# Mutations in an antibody Fv designed against an archaeal zinc ribbon protein

The target was the DNA-directed RNA polymerase II subunit RPB9-like zinc ribbon domain-containing protein from Archaea.

Target sequence: MVTADLRYCPECGGVMVYDRNSKLYTCSSCGISMNMQQIIEYQEKLRSEKERVEREKRKKEEYLEWWLSSKK

Starting Fv, numbered sequentially along each chain: VH: DVQLVESGGGLVQPGGSRKLSCAASGFALSLYNMHWVRQAPEKGLEWVAYITRTGSITYYADTVKGRFTISRDNPKNTLFLQMTSLRSEDTAMYYCARDGGDYYGPHTGLDVWGAGTTVTVSS VL: DIQLTQSPASLAVSLGQRVTISCRASESVTELGVNYLQWYQQKPGQPPKLLIYAGSNLHSGVPARFSGSGSGTDFSLNIHPVEEDDIAMYFCQQFFGGSSTFGGGTKLEIK

Predicted starting complex, target first:
């Protein structure tokens, strides 16, 4: 279980370090800096992409099952 | 089945160029960071480059900086390594590898590797 | 660049014994309790396989006889009991601060 207070970089998965003065999170791995709104927007884009990919995978699996059963 | 397949290796003269490809199947490349790692004959592993899932950030080992370019074509599920100004010390097996980290979680290491493609730089 | 020094470079042990492989980093690879240190197994003629990520987390499908420990600059891979299938090279890897390096490797043999 990862630490509940930690925030991970949506671009690379590294731990983000917050600077109170700049109000930016900076990734300790890839160095990208984002404010909280940018992180949230990025995460929403990735969630949407993951959902799209899962739908396409399911469609292909359903088509293959249909094809194999109909060829018998 | 999750798989990475490298291609484009071969014999090349010093100073030459070569572009390696890595075809991903069984998963969407767009969700993952990707790496190139090389291994010279009977030597250890040497990290070469990495590219973030969108391609917005890249990093290179000092030994290849300025000569190699990592890139990705997410719609085609393909990763590339463009190599130029090749030297004899670039002779190695080149692997592409997937970083298993999820966009909500931490790095999980290089969880999927290809079988590699060999680049031999010799006169 | 963070350098990783593995020790020993090679060793031979009897089946059933315990093996400990050390990886020492030139700088800390720990940030906010997260360890940026992985372990890989590589058998001859094959690509590496992930064993341990983030210092101590067992990758899916890896036998429980593998374990990882450590933080900061000092990390260890432990194998107990050693089986014949464990004959391989072992590498640590760090991914902290935008670049990555591997340790020099440790060759494990069964006598």
């Amino acid at each position: 279980m990862v630490t509940a207070d930690l925030r991970y970089c949506p671009e690379c998965g590294g731990v983000m370090v917050y600077d109170r003065n700049s109000k930016l999170y900076t990734c300790s791995s890839c160095g990208i800096s984002m404010n909280m709104q940018q992180i949230i927007e990025y995460q929403e884009k990735l969630r949407s992409e993951k959902e799209r990919v899962e739908r396409e995978k399911r469609k292909k699996e359903e088509y293959l099952e249909w094809w194999l059963s109909s060829k018998k | 089945d999750v798989q990475l397949v490298e291609s484009g290796g071969g014999l090349v003269q010093p100073g030459g160029s070569r572009k390696l490809s890595c075809a991903a199947s069984g998963f969407a490349l767009s969700l993952y960071n990707m790496h190139w790692v090389r291994q010279a004959p009977e030597k250890g592993l040497e990290w070469v480059a990495y590219i973030t899932r969108t391609g917005s950030i890249t990093y290179y080992a000092d030994t290849v900086k300025g000569r190699f370019t990592i890139s990705r074509d997410n719609p085609k599920n393909t990763l590339f390594l463009q190599m130029t100004s090749l030297r004899s010390e670039d002779t190695a097996m080149y692997y592409c590898a997937r970083d298993g980290g999820d966009y909500y979680g931490p790095h999980t290491g290089l969880d999927v590797w290809g079988a590699g493609t060999t680049v031999t730089v010799s006169s | 660049d963070i350098q990783l020094t593995q020790s020993p470079a090679s060793l031979a042990v009897s089946l059933g014994q315990r093996v400990t492989i050390s990886c020492r980093a030139s700088e800390s690879v720990t940030e906010l309790g997260v360890n940026y240190l992985q372990w890989y197994q590589q058998k001859p003629g094959q690509p590496p396989k992930l064993l341990i990520y983030a210092g101590s987390n067992l990758h899916s499908g890896v036998p429980a006889r593998f374990s990882g420990s450590g933080s900061g600059t000092d990390f260890s891979l432990n194998i107990h009991p050693v089986e014949e299938d464990d004959i391989a090279m072992y590498f640590c890897q760090q991914f902290f601060g935008g670049s990555s390096t591997f340790g020099g490797g440790t060759k494990l043999e069964i006598k």

All structures were computed rather than measured, and each effect on binding was a prediction drawn from how the modelled interface scored.

## 1. Heavy L31H and heavy G55R

Heavy L31H in CDR-H1, combined with heavy G55R in CDR-H2, scored below the starting design, which remained the parent. Neither design could be placed reliably on the target, so contacts could not explain the decline, and the effects of the two mutations could not be separated.

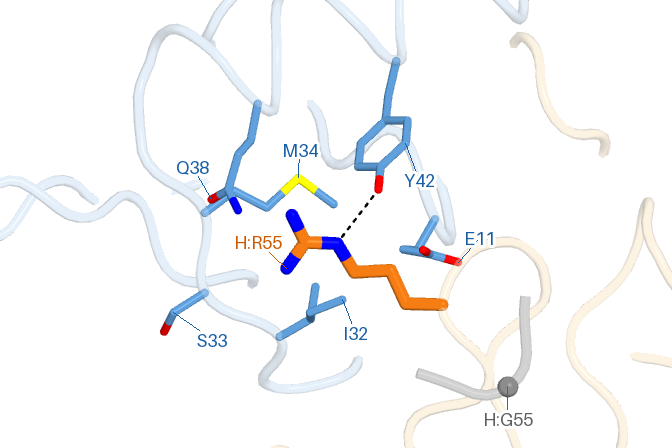
Heavy G55R near target E11, I32 and Y42, with the old binder laid onto the new pose, the old side chain in gray, the new one in orange and target residues in blue. Dashes in these pictures mark polar contacts in a single prediction; the text goes by what most predictions agree on, which may be fewer bonds.

## 2. Heavy H107P and light L32R

Pairing heavy H107P in CDR-H3 with light L32R in CDR-L1 left the ranking essentially unchanged. The binding mode was still uncertain, so neither the proline nor the arginine could be assigned a partner. The pair was set aside.

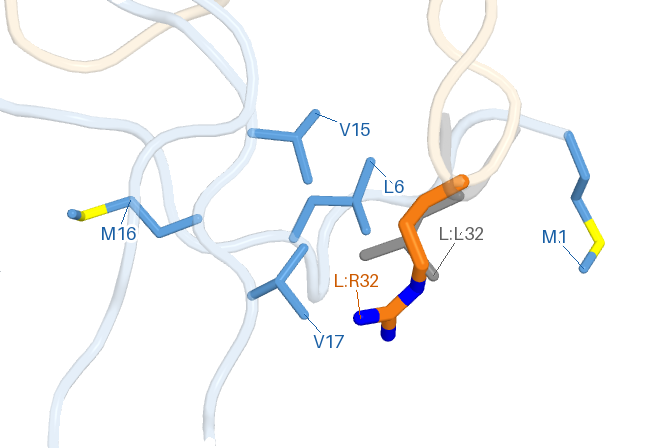
Light L32R beside target L6, V15, M16 and V17.

## 3. Heavy H107M

Heavy H107M scored about level with the parent. This candidate did have interpretable contacts: the CDR-H3 methionine lay against target C12 and G13, and its backbone hydrogen-bonded to that of G13. These brought no clear advantage, and the starting design was kept.

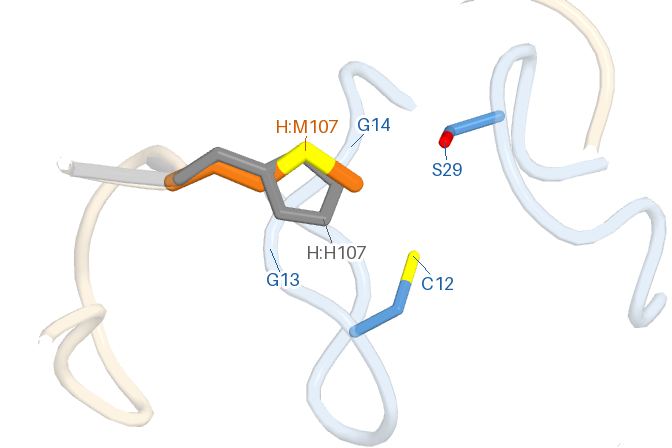
Heavy H107M with target C12, G13, G14 and S29.

## 4. Heavy N33M

Heavy N33M in CDR-H1 was predicted to strengthen binding and gave a new parent. The asparagine's contacts had been uncertain, whereas the methionine rested against target C12. A flexible, nonpolar side chain may have suited this cysteine surface better than a short polar amide.

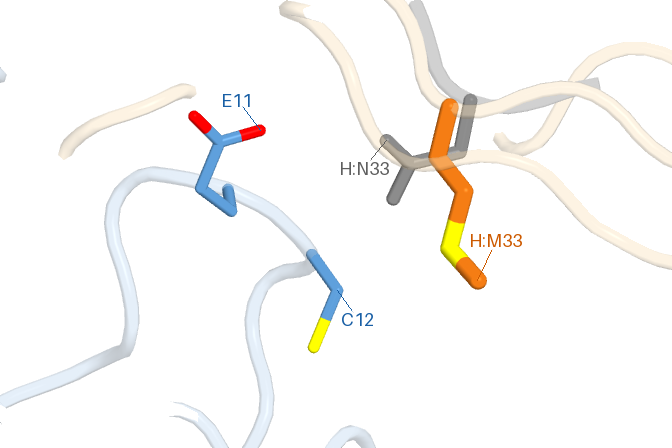
Heavy N33M next to target E11 and C12.

## 5. Heavy D99Y

Heavy D99Y in CDR-H3 ranked higher than the parent and was carried forward with heavy N33M. Neither the aspartate nor the tyrosine touched the target consistently at this stage. Elsewhere, heavy R53 gained contact with target P10, while heavy S30 and Y59 lost their packing against target E49 and C30, respectively. The benefit may have been indirect, perhaps through a change in loop shape when an aromatic ring replaced a charge.

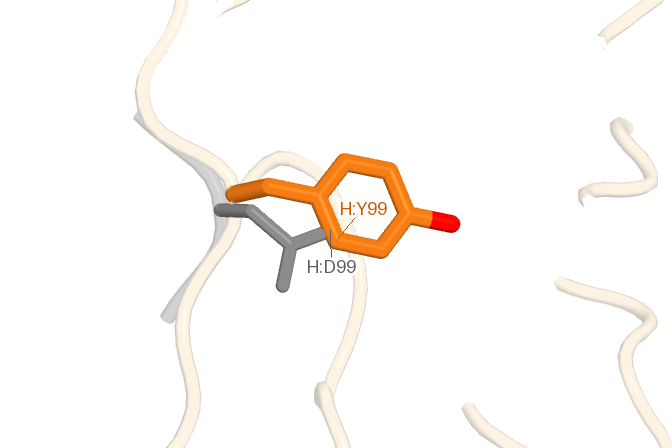
Heavy D99Y, with no target residue near enough to be drawn.

## 6. Heavy D102S

The CDR-H3 mutation heavy D102S was expected to hurt and was dropped. The aspartate had formed a salt bridge with target K50, whereas the short, neutral serine found no stable partner. The hydrogen bond from heavy H107 to target S29 and the contact of light E31 with target V15 also disappeared. New contacts from heavy S30 to target E49 and heavy T54 to target Y42 apparently did not compensate.

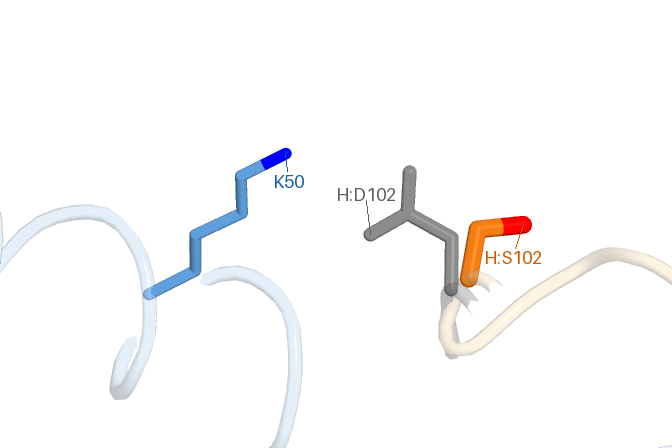
Heavy D102S and target K50.

## 7. Heavy L31R

Heavy L31R in CDR-H1 scored far below the parent and was rejected. The leucine had nestled against L46, E49 and K50 on a target helix, but with arginine the complex could no longer be modelled with confidence. The site probably favored a compact hydrophobic group against the nonpolar parts of those side chains, and a positive charge may also have been repelled by target K50.

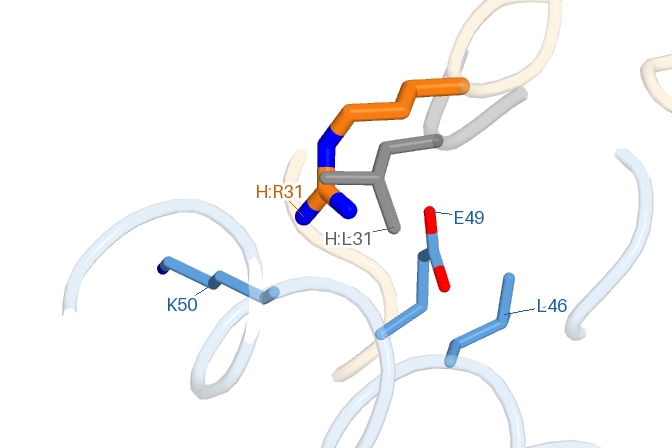
Heavy L31R with target L46, E49 and K50.

## 8. Light L32Y

Light L32Y in CDR-L1 was inferior by the score, so the leucine stayed. Both residues contacted target L6, V15 and V17, and the contacts alone did not explain the difference. A rigid aromatic ring may have fitted this aliphatic patch less comfortably.

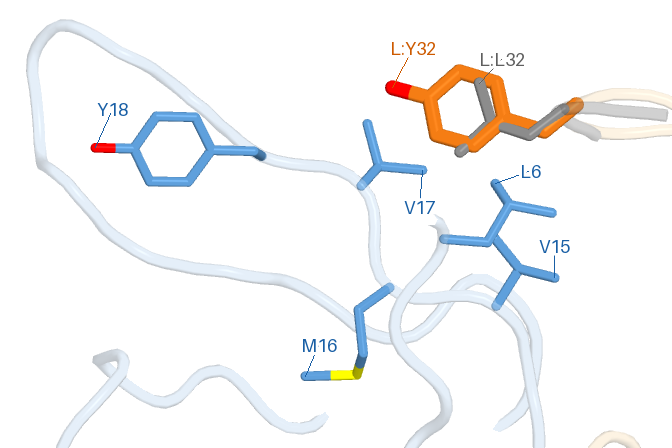
Light L32Y near target L6, V15, V17 and Y18.

## 9. Light L32F

Light L32F also ranked lower and was not kept. Of the leucine's partners, target L6, V15 and V17, phenylalanine retained only V17. Neighboring light E31 exchanged its packing against target V15 and V17 for a hydrogen bond to target S28, and heavy Y103 lost contact with target K50. Since both aromatic residues fared worse, ring shape was a likelier cause than the tyrosine hydroxyl.

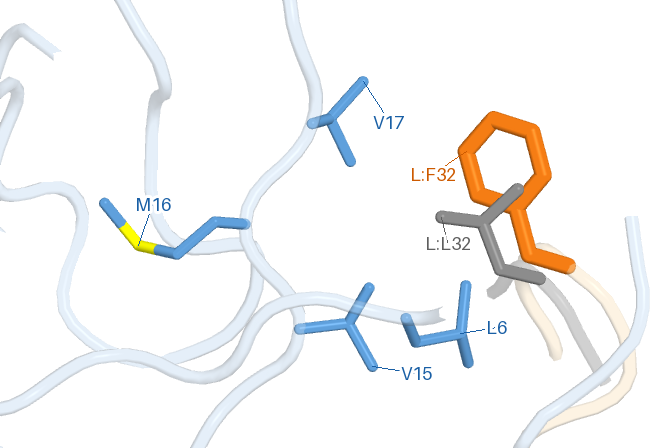
Light L32F near target L6, V15, M16 and V17.

## 10. Heavy M33I and light Y36P

Together, heavy M33I in CDR-H1 and light Y36P in CDR-L1 were predicted to weaken binding greatly, and both were discarded. In the parent, the methionine touched target C12, while the tyrosine covered target G14 and V15 and hydrogen-bonded to the V15 backbone. The candidate had no dependable placement. Proline removed the ring and could have distorted the loop, but a contribution from the branched isoleucine could not be excluded.

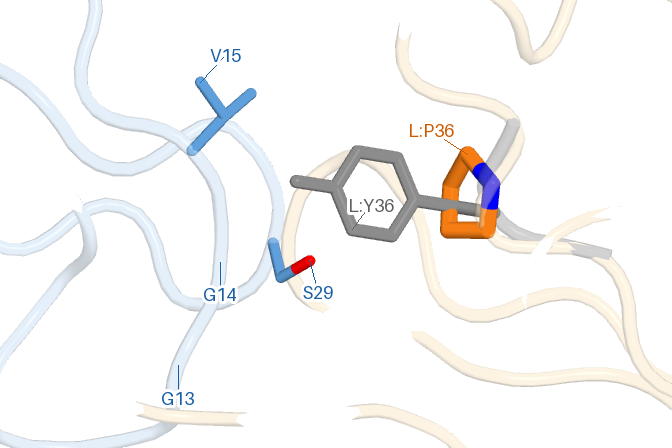
Light Y36P with target G13, G14, V15 and S29, the variant laid onto the parent's pose.

## 11. Heavy M33L and heavy P106F

The candidate carrying heavy M33L in CDR-H1 and heavy P106F in CDR-H3 ranked about the same as the parent, which was retained. Leucine only grazed target E11, C12 and C30, where methionine had sat against C12. Phenylalanine gave up the proline's contacts with target V2 and Y8 and merely brushed C12 and G13.

Heavy S30, L31 and Y50 gained interactions with target E49, V53 and C30, respectively. Meanwhile, heavy R53 lost interactions with target P10 and E11, and heavy S56 lost its hydrogen bond to E11. These changes may have roughly cancelled.

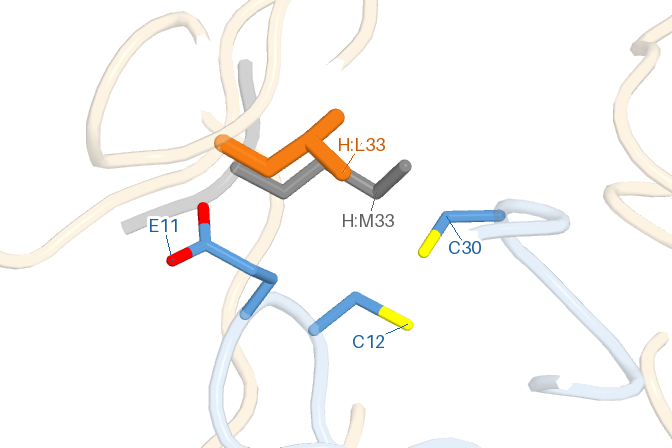
Heavy M33L beside target E11, C12 and C30.

## 12. Heavy P106M

Heavy P106M scored below the parent and was not adopted. The CDR-H3 proline had touched target V2 and Y8, whereas methionine kept only Y8. Also lost were the backbone hydrogen bond between heavy R53 and target E11, and the contacts of heavy Y103 with target K50 and heavy H107 with target C12. Proline may have helped position the loop, although candidate 11 showed that it could be replaced alongside another mutation without a clear penalty.

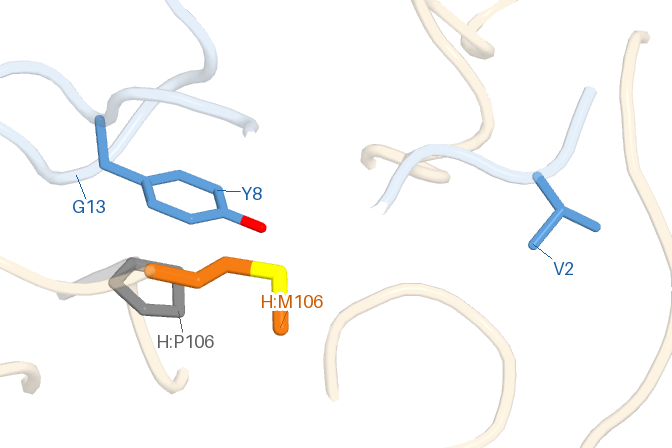
Heavy P106M with target V2, Y8 and G13.

## 13. Light Y36F

Light Y36F was expected neither to help nor to hurt, and the tyrosine was kept. Removing the hydroxyl from this CDR-L1 residue eliminated the hydrogen bond to the target V15 backbone and the contact with target G14, but the ring still met V15. The hydrogen bond therefore seemed to add little.

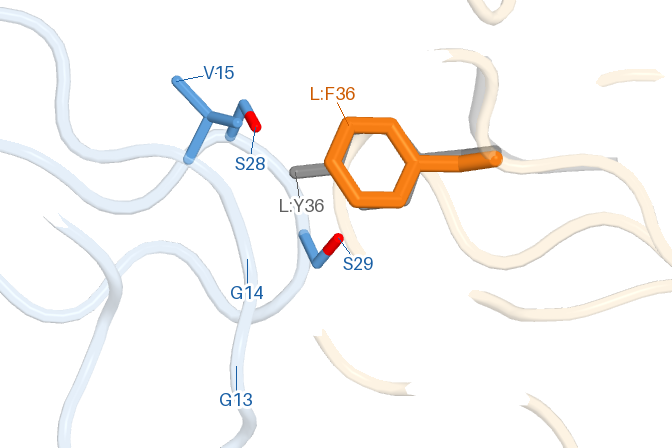
Light Y36F near target G14, V15, S28 and S29.

## 14. Heavy T54D and light L32R

With heavy T54D in CDR-H2 and light L32R in CDR-L1, the candidate scored far above the parent and replaced it. The threonine had touched and hydrogen-bonded to target E11, whereas the aspartate formed a salt bridge with K45 on the target helix. The arginine preserved the leucine's contacts with target L6, V15 and V17, plausibly because its flexible aliphatic stem could adapt where the rings had not.

Heavy S30 and L31 gained contacts with target E49 and V53, heavy M33 shifted from target C12 to E11, and heavy T52 lost a hydrogen bond to target E11 and a contact with C30. Closer engagement of the helix was a reasonable explanation, but neither mutation was tested alone, so the credit belonged to the pair.

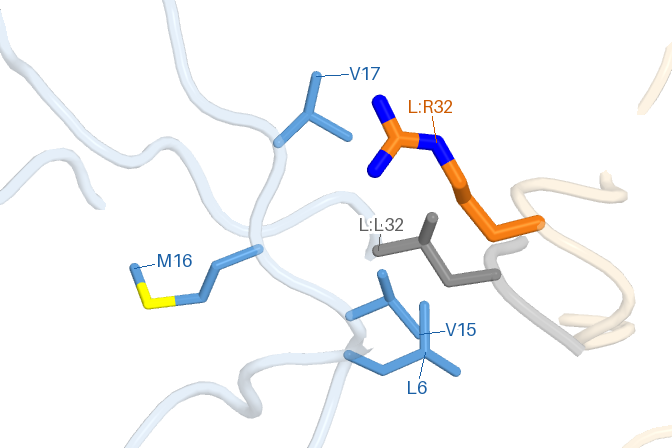
Light L32R with target L6, V15, M16 and V17.

## 15. Heavy H107M and light V34E

Heavy H107M in CDR-H3 with light V34E in CDR-L1 made no clear difference to the score, and neither was carried forward. The histidine had made a backbone hydrogen bond with target G13 and another hydrogen bond to target S29, whereas methionine only skimmed target C12, G13 and G14. Glutamate maintained the valine's contact with target V15. A new hydrogen bond from light R32 to the target M16 backbone may have offset the losses.

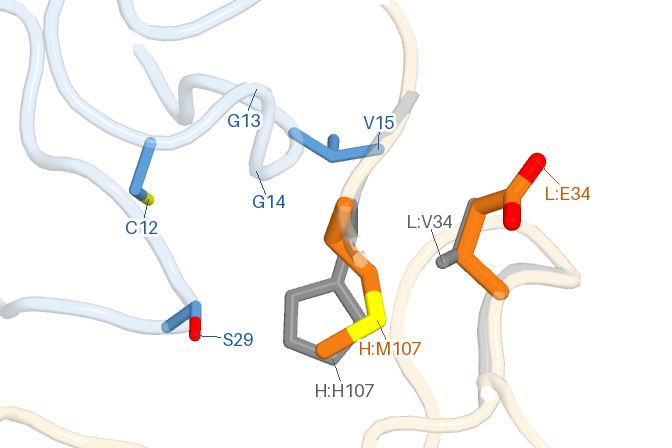
Heavy H107M and light V34E with target C12, G13, G14, V15 and S29.

## Final design and target preferences

Candidate 14 was the best overall. It carried heavy N33M, T54D and D99Y with light L32R, ranked far higher than the starting design and had a confidently predicted interface.

Final Fv: VH: DVQLVESGGGLVQPGGSRKLSCAASGFALSLYMMHWVRQAPEKGLEWVAYITRDGSITYYADTVKGRFTISRDNPKNTLFLQMTSLRSEDTAMYYCARYGGDYYGPHTGLDVWGAGTTVTVSS VL: DIQLTQSPASLAVSLGQRVTISCRASESVTERGVNYLQWYQQKPGQPPKLLIYAGSNLHSGVPARFSGSGSGTDFSLNIHPVEEDDIAMYFCQQFFGGSSTFGGGTKLEIK

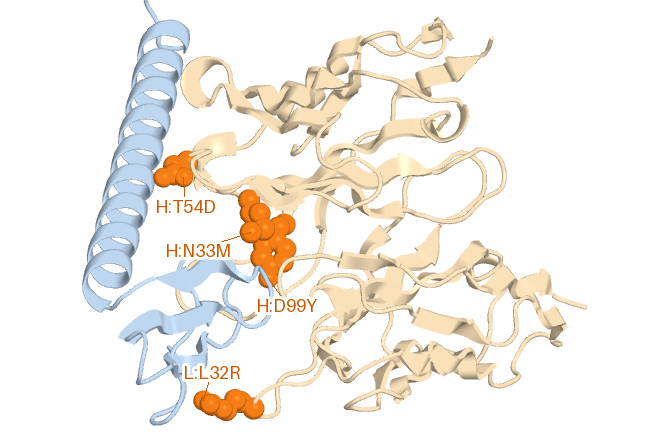
The whole final complex, with the target in pale blue, the binder in pale orange and side chains that differ from the start as orange spheres.

Along the target helix, the predictions favored hydrophobic packing flanked by polar partners. Heavy L31 lay against target E49, K50 and V53, and heavy Y103 against target P10, L46 and K50, while heavy S30 hydrogen-bonded to target E49 and heavy D54 paired with target K45. Aspartate was also preferred to serine at heavy 102, although its earlier salt bridge was not among the final contacts.

On the target loops, the favored residues were methionine at heavy 33, against target E11, and tyrosine at heavy 99, which in the final model reached target C12 and hydrogen-bonded to its backbone. Heavy R53 supplied a positive partner for target E11. The target patch of L6, V15 and V17 accepted leucine or arginine at light 32, with an aromatic ring nearby at light 36 whose hydroxyl appeared optional. Light F95, G97 and G98 made backbone hydrogen bonds around target S28 and S29, and heavy Y50 and Y59 bonded to the backbone of target C30 and G31, though these positions were never varied.

The predictions argued against arginine at heavy 31, aromatic residues at light 32, methionine at heavy 106, and proline at light 36 combined with isoleucine at heavy 33.